# A nanobody interface on Olsenella integration host factor

The surface covered by this nanobody (VHH) lies in the C-terminal part of an actinobacterial-type integration host factor from Olsenella. It is mostly helical, with a nonpolar patch of leucine, cysteine and alanine bordered by charged side chains. None of these binders has been made or assayed, and all structures and binding effects are predictions.

Target sequence: MDNSEYLPKHTTEERVGYLRLAQEARHERAETCRRLKRGEMTVCQFLSARTKVTEGTRLRKLVMSVPGYGVAKAERLLVELGLDGGRRVSSLGPNQRACLVAALD

Starting nanobody: EVQLVESGGGLVQAGGSLRLSCAASGSNVDLFVMRWYRQAPGKQRELVASIIRGFDADYVDSVKGRFTISRDNAENTLYLQMNSLKPEDTAVYYCWDFDMSAGAAAYWGQGTQVTVSS

Co-folded model of the target and the binder:
């Protein structure tokens, strides 16, 4: 089977649409993380939202968005929980979500 | 399942000290996040101090410098040393543990009364 087979190119209008959605997602993630950093949103609220943006957020980014958590402290917590910081929130089971809430809220 | 039992509460005059203890028992106790909360009459329960395994303790501003949380891992016991007590510290004090062995669940103690007279 030839995996190099080329998919049809998208129209210019379709490509502009995809770019706009990607920019909107990046803005939404930044805003959500800012609210976490300012204490306007709890980790429990973040995890419960279950949106494309929250579920797609990497664990390192999430923990570092919590007040008081710089890179070193975030990595220590993730190691304590046996979690790789590169994983996305969508990969977390119920117990792992509960542990993060307990530690961070 | 984890059971938490607080002790050390009582009546003390303002400026005095008390040491609260919270003994955790049960099979496969695995203390991860431990906290002290308090609830004064007519008020909501509020966080006082918190300690995550392997991290420095954290405190609410109103008790910083007066209260010290500590843990004894060998005895599965949490302590709260309360110095320079004020009447506004009067409350029922509750121990709280998020335990990693019991399906990652939280447990509460029954509470111990602290009364600070003026």
């Amino acid at each position: 089977m030839d995996n190099s087979e080329y998919l049809p190119k998208h129209t210019t209008e379709e490509r502009v649409g995809y770019l706009r959605l990607a920019q909107e997602a990046r803005h939404e993630r930044a805003e959500t993380c800012r609210r976490l950093k300012r204490g306007e949103m709890t980790v429990c609220q973040f995890l419960s939202a279950r949106t494309k943006v929250t579920e797609g957020t990497r664990l390192r980014k999430l923990v570092m968005s919590v007040p008081g958590y710089g890179v070193a402290k975030a990595e220590r917590l993730l190691v304590e929980l046996g979690l790789d910081g590169g994983r996305r929130v969508s990969s977390l089971g119920p117990n792992q979500r509960a542990c993060l809430v307990a530690a961070l809220d | 399942e984890v059971q938490l039992v607080e002790s050390g509460g009582g009546l003390v005059q303002a400026g005095g000290s008390l040491r609260l203890s919270c003994a955790a028992s049960g099979s496969n106790v695995d203390l991860f996040v431990m906290r002290w909360y308090r609830q004064a009459p007519g008020k909501q329960r509020e966080l006082v101090a918190s300690i995550i395994r392997g991290f420095d303790a954290d405190y609410v501003d109103s008790v910083k410098g007066r209260f010290t949380i500590s843990r004894d891992n060998a005895e599965n016991t949490l302590y709260l040393q309360m110095n320079s007590l004020k009447p506004e510290d009067t409350a029922v004090y509750y121990c709280w543990d998020f335990d990693m062995s019991a399906g990652a669940a939280a447990y509460w103690g029954q509470g111990t009364q602290v009364t600070v007279s003026s």

Numbering is sequential along each chain and follows no antibody scheme. Each round applies replacements to the template, meaning the best design so far. Initially, the binder's Phe32 and Val33 (CDR1), Ile52 (CDR2) and Phe98 (CDR3) cover the nonpolar patch, while its Arg53 and Phe55 (CDR2) meet the charged border.

## CDR2 and the target's charged helix

Round 1. Under Ile52→Ala/Phe55→Asp, the interface is predicted to become much weaker. In the template, Ile52 rests on target Ala103, and Phe55 lies against target Lys73, Arg76 and Leu77. The variant has no reliable pose, so its contacts are unknown. Both replacements remove nonpolar surface, a plausible cause of the loss.

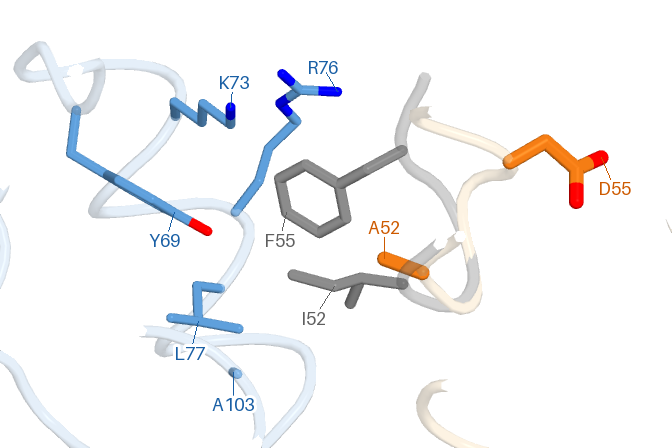
Ile52→Ala/Phe55→Asp overlaid on the template pose near target Lys73, Arg76, Leu77 and Ala103, with old side chains gray, new ones orange and target residues blue. Here and below, any dashes link polar atoms that lie close in one sampled model; the discussion ignores those that don't recur across predictions.

Round 2. Following Arg53→Lys/Phe55→Ser, the binder is expected to bind far more weakly, again without a dependable pose. Lysine retains the charge that Arg53 uses in a salt bridge to target Glu80, but has shorter reach. Serine offers little to replace the Phe55 ring. Either could be responsible.

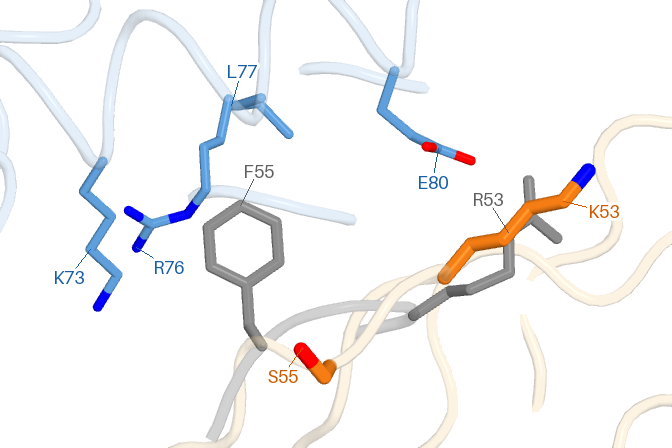
Arg53→Lys/Phe55→Ser with target Lys73, Arg76, Leu77 and Glu80.

Round 3. For Gly54→Ser/Asp58→Asn, the computed consequence is a gain in binding, and the variant becomes the template. Gly54 only grazes target Arg76, and neither new residue holds a steady contact. Nearby, the binder's Arg53 now packs against Glu80, and its Asp56 hydrogen-bonds to Tyr69 and packs against Lys73, which Phe55 leaves. The benefit may come indirectly, from a repositioned CDR2.

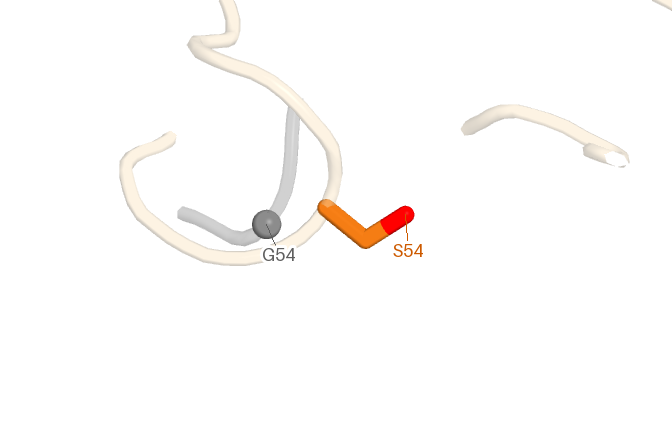
Gly54→Ser, with no target residue near enough to be drawn.

Round 4. Predicted binding strength for Ile52→Phe/Phe55→Asp is far below the template's. Phe52 reaches target Leu77 as well as Ala103, but Asp55 makes no lasting contact where the ring lay against Arg76, despite its complementary charge. The binder's Val33 also leaves Ala103, and Arg53 stops packing against Glu80. New polar links from binder positions 56 and 58 apparently cannot compensate.

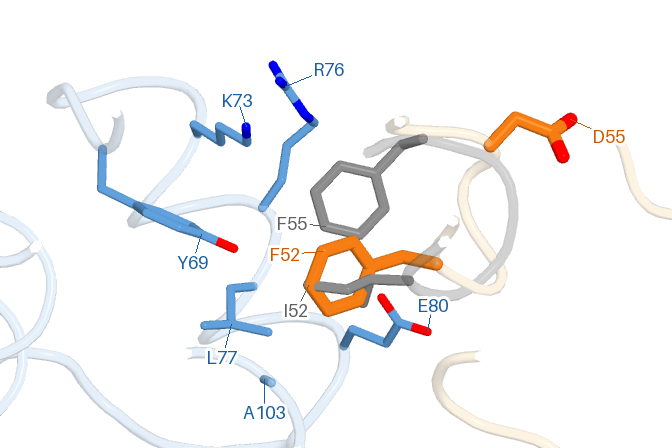
Ile52→Phe/Phe55→Asp with target Arg76, Leu77, Glu80 and Ala103.

## The nonpolar patch and the target's C-terminus

Round 5. As a result of Phe32→Ser/Phe55→Gln/Phe98→Ile, much of the predicted affinity is lost. In the template, Phe32 covers target Leu77, Leu81, Cys99 and Ala103, Phe55 lies on Arg76, and Phe98 covers Ala98, Cys99 and Ala102. No credible pose emerges, probably because so much aromatic surface goes at once.

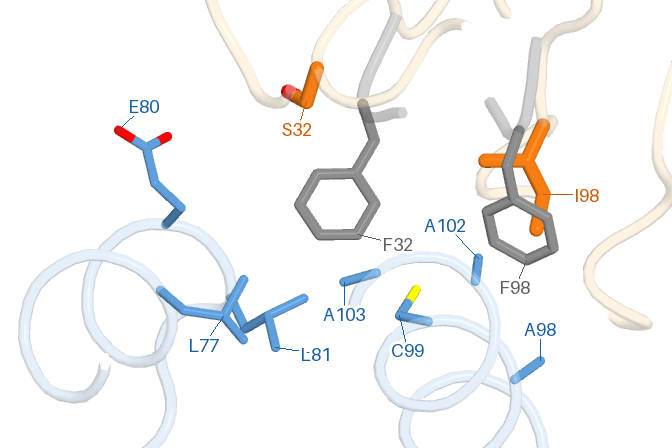
Phe32→Ser/Phe98→Ile overlaid on the template pose near target Leu81, Ala98, Cys99, Ala102 and Ala103.

Round 6. With Arg35→Lys/Ile52→Val, the modelled interface becomes stronger, and both replacements are carried forward. Arg35 in CDR1 hydrogen-bonds to the backbone of target Ala102, whereas Lys35 also reaches that of the terminal Asp105. Lysine's compact ammonium group may suit these backbone oxygens, while the smaller Val52 still covers Ala103. In CDR2, Asp56 releases Tyr69 and shifts its salt bridge from Lys73 to Arg76, and Asn58 gains a hydrogen bond to Lys73.

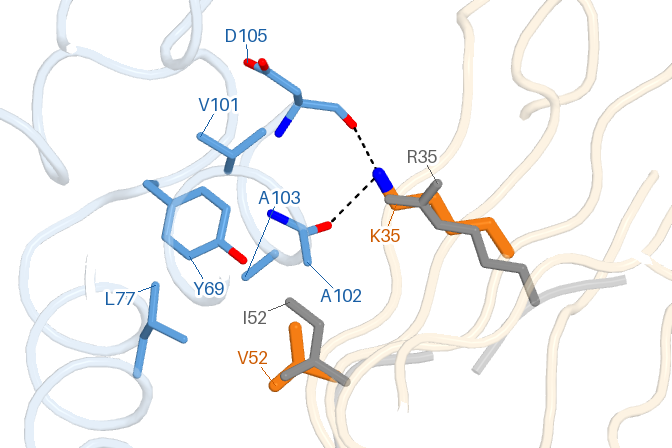
Arg35→Lys/Ile52→Val with target Ala102, Ala103 and Asp105.

## Glu80, Lys73 and the adjoining nonpolar surface

Round 7. After Arg53→Ser/Asn58→Thr, the binder is predicted to bind more weakly. Ser53 hydrogen-bonds to target Glu80 but supplies neither the salt bridge nor the packing of arginine. Thr58 only brushes target Lys73, where asparagine forms a hydrogen bond. Both shorter side chains seem less suited to this charged border.

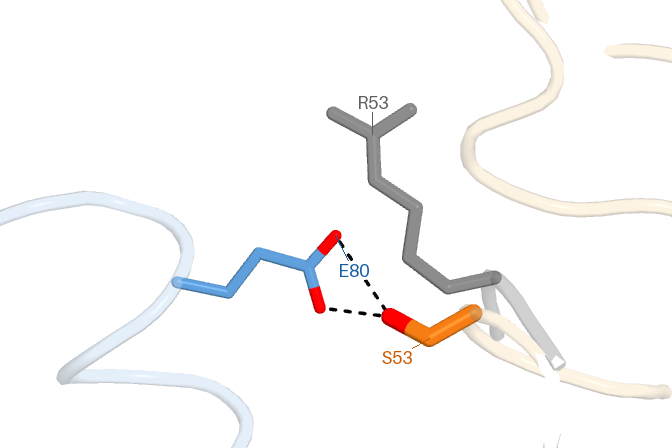
Arg53→Ser with target Glu80.

Round 8. The predicted effect of Phe32→Leu/Asn58→Glu/Ala104→Pro on complex formation is a large loss. Phe32 spans target Leu77, Glu80, Leu81, Cys99 and Ala103, whereas Leu32 retains only Leu81, and binder Arg53 stops packing against Glu80. Yet Glu58 gains a salt bridge to Lys73 and packs against Tyr69, and Pro104 in CDR3 settles onto Asn95, which alanine hardly reaches. These mixed changes do not identify the cause.

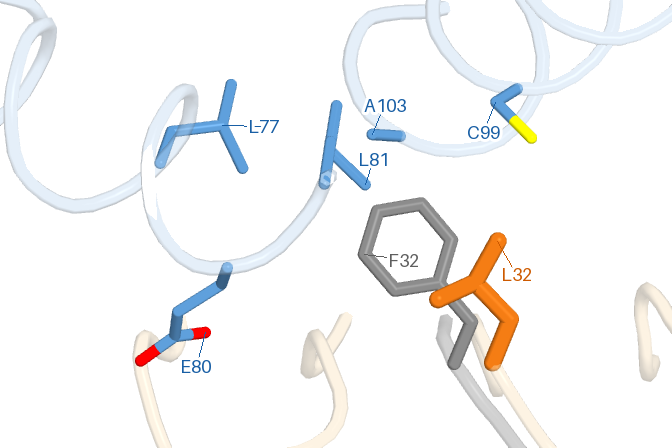
Phe32→Leu with target Leu77, Glu80, Leu81, Cys99 and Ala103.

Round 9. Binding of the Arg53→His/Phe55→Leu variant is computed to be weaker than the template's. Leu55 keeps the contact with target Arg76 and adds Leu77. His53, however, offers Glu80 a hydrogen bond in place of a salt bridge, and the binder's Phe32 withdraws from Leu77, Glu80 and Cys99. As with serine, the missing charge may matter, although it is not varied alone.

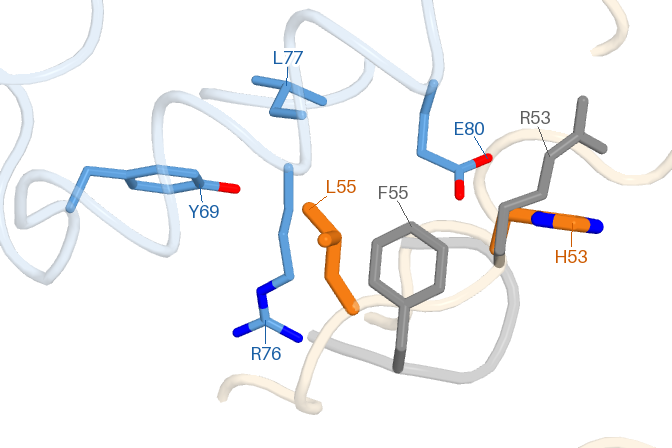
Arg53→His/Phe55→Leu with target Arg76, Leu77 and Glu80.

Round 10. Phe32→Ile/Asn58→Asp lowers the expected affinity. Ile32 only skims target Leu81 and Cys99, perhaps because its branched shape fits the patch poorly. Asp58 turns the hydrogen bond with Lys73 into a salt bridge, but binder Arg53 trades its own salt bridge for a hydrogen bond to the Glu80 backbone. As in round 8, an acid paired with Lys73 brings no net gain.

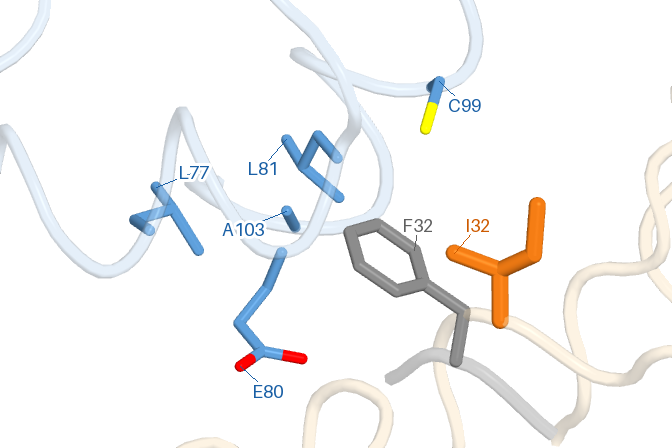
Phe32→Ile with target Leu77, Glu80, Leu81, Cys99 and Ala103.

## CDR1 and the target's C-terminal helix

Round 11. Under Lys35→Ile/Trp96→Leu/Gly103→Ser, the predicted interface is far weaker, with no trustworthy pose. Isoleucine cannot donate the side-chain hydrogen bonds that Lys35 makes to the backbone of target Ala102 and Asp105. In CDR3, leucine shrinks the surface that Trp96 lays on Ala102, while Gly103 scarcely meets target Asn95. Disruption around Ala102 is a likely explanation.

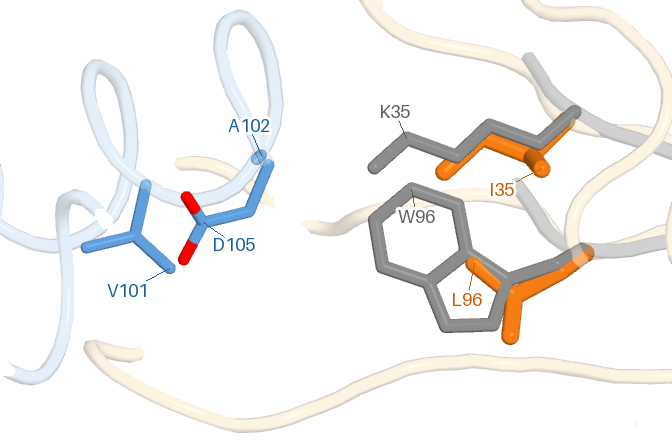
Lys35→Ile/Trp96→Leu overlaid on the template pose near target Val101, Ala102 and Asp105.

Round 12. Following Phe32→Leu/Lys35→Arg, the binder is predicted to bind about as strongly as before, and the template stays. Leu32 keeps only target Leu81 and Cys99, and Arg35 bonds to the Ala102 backbone but not Asp105. CDR2 may make up the difference: Phe55 gains Leu77, and Asp56 returns to Tyr69 and Lys73, although it leaves Arg76 and Asn58 loses its hydrogen bond. Leu32 alone therefore seems insufficient to explain round 8.

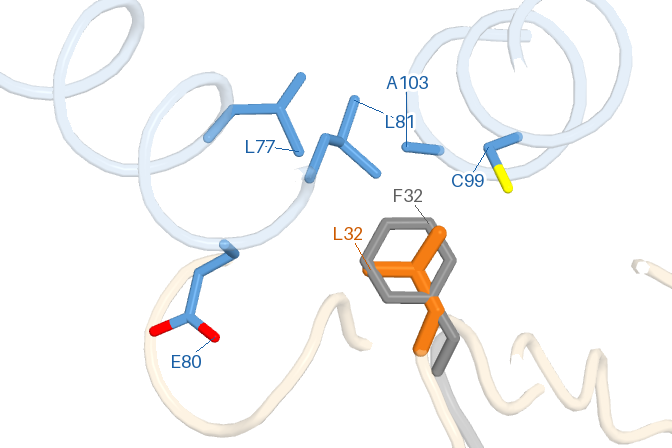
Phe32→Leu beside target Leu77, Leu81, Cys99 and Ala103.

Round 13. For Phe32→Asn/Val33→Ile, the modelled result is a loss of binding. Ile33 covers target Ala102 and Ala103 as valine does, but polar Asn32 has no steady contact with the patch. The binder's Arg53 and Ser54 add hydrogen bonds to Glu80, which probably cannot offset the uncovered nonpolar surface.

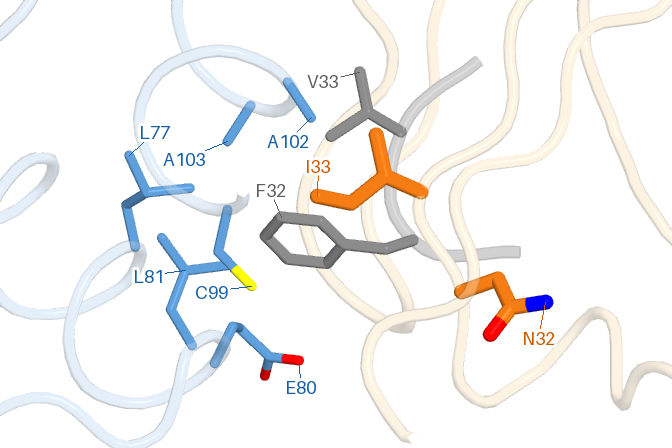
Phe32→Asn/Val33→Ile with target Leu81, Cys99, Ala102 and Ala103.

Round 14. Computed binding strength for Phe32→Leu/Val33→Ile/Phe55→Ile is roughly level with that of the template, which is retained. Leu32 holds only target Leu81, Ile33 preserves the Ala102 and Ala103 contacts, and Ile55 lies on Glu80 instead of Arg76. The binder's Val52 moves from Ala103 to Leu77, and Met100 reaches Asn95. Sizeable aliphatic side chains can apparently substitute for these rings as the packing redistributes.

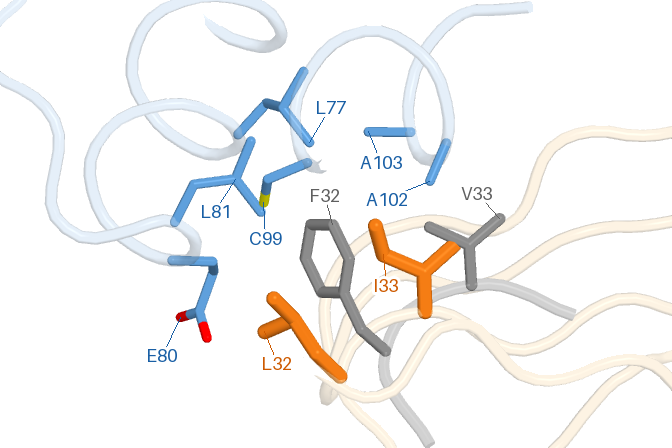
Phe32→Leu/Val33→Ile with target Leu77, Leu81, Ala102 and Ala103.

## The Tyr69 edge and the neighbouring helices

Round 15. As a result of Asp56→Asn/Ala104→Pro/Ala106→Ser, predicted affinity is gained, and this variant becomes the template. Asp56 packs against target Lys73 and forms a salt bridge with Arg76. Asn56 gives up that bridge but packs against Tyr69 and Lys73, and hydrogen-bonds to Tyr69 and the Lys73 backbone. An amide can donate as well as accept hydrogen bonds, which may suit this edge. In CDR3, Pro104 firms up the contact with Asn95, while position 106 has no steady contact before or after. Their separate contributions are unresolved.

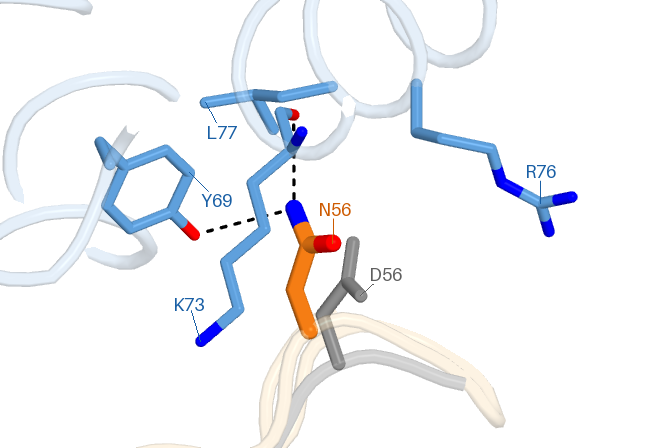
Asp56→Asn with target Tyr69, Lys73, Arg76 and Leu77.

Round 16. With Phe32→Asn/Asn56→Arg, the interface is expected to become much weaker. Asn32 again fails to engage the patch. Arg56 loses the contacts with target Tyr69 and Lys73 and merely grazes Arg76, whose like charge may repel it. The binder's Ser54 gains a hydrogen bond to Glu80, but the Arg53 salt bridge disappears.

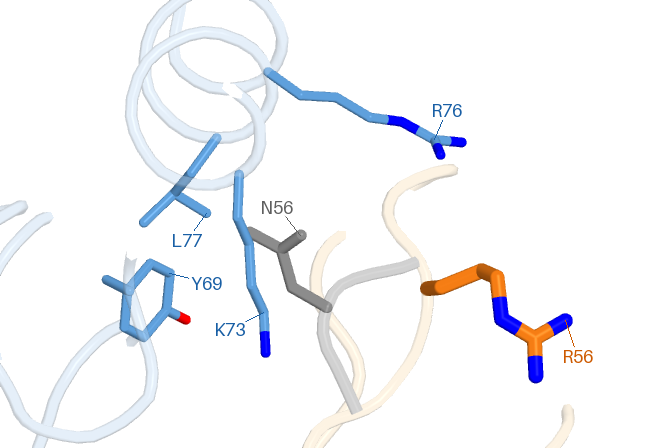
Asn56→Arg with target Tyr69, Lys73, Arg76 and Leu77.

Round 17. Following Phe32→Leu/Lys35→Tyr/Val52→Ala, predicted binding is far weaker, and no convincing pose is found. Leu32 is tolerated in rounds 12 and 14, so suspicion falls more on its companions. Tyrosine puts a bulky neutral ring where lysine bonds to the target backbone at Ala102 and Asp105, and Ala52 may be too short to cover target Ala103.

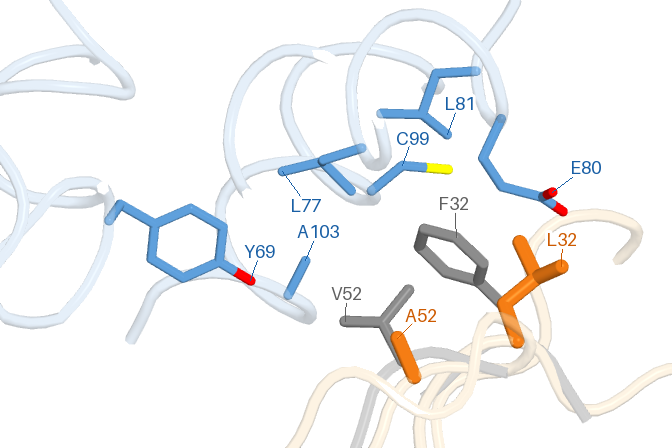
Phe32→Leu/Val52→Ala overlaid on the template pose near target Leu77, Leu81, Cys99 and Ala103.

## The resulting interface

The best design is the round 15 template, carrying Arg35→Lys/Ile52→Val/Gly54→Ser/Asp56→Asn/Asp58→Asn/Ala104→Pro/Ala106→Ser. It is predicted to bind far better than the starting nanobody, with a confidently modelled interface.

Final nanobody: EVQLVESGGGLVQAGGSLRLSCAASGSNVDLFVMKWYRQAPGKQRELVASIVRSFNANYVDSVKGRFTISRDNAENTLYLQMNSLKPEDTAVYYCWDFDMSAGPASYWGQGTQVTVSS

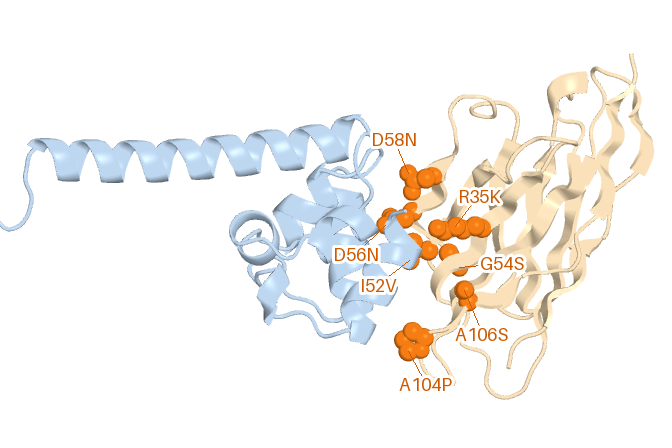
The whole final complex, with the target pale blue, the binder pale orange and side chains that differ from the start as orange spheres.

The predictions favor nonpolar cover over target Leu81, Ala98, Cys99, Ala102 and Ala103, supplied by the binder's Phe32, Val33, Val52, Trp96, Phe98 and Met100. Position 32 covers most as phenylalanine, though leucine can serve, and position 52 appears to suit a medium-sized branched side chain. Position 55 favors a sizeable nonpolar residue against target Arg76 and Glu80.

Around this core, the models favor lysine or arginine at binder position 35 for the target's C-terminal backbone, arginine at 53 for Glu80, and asparagines at 56 and 58 for the Tyr69 and Lys73 edge. Pro104 adds packing against Asn95.

The choices to avoid, all inferred from combined replacements, are polar residues at 32 or 55, alanine or phenylalanine at 52, uncharged residues at 35 or 53, and arginine at 56. Acids at 58 bring no predicted net benefit, even when they form a salt bridge.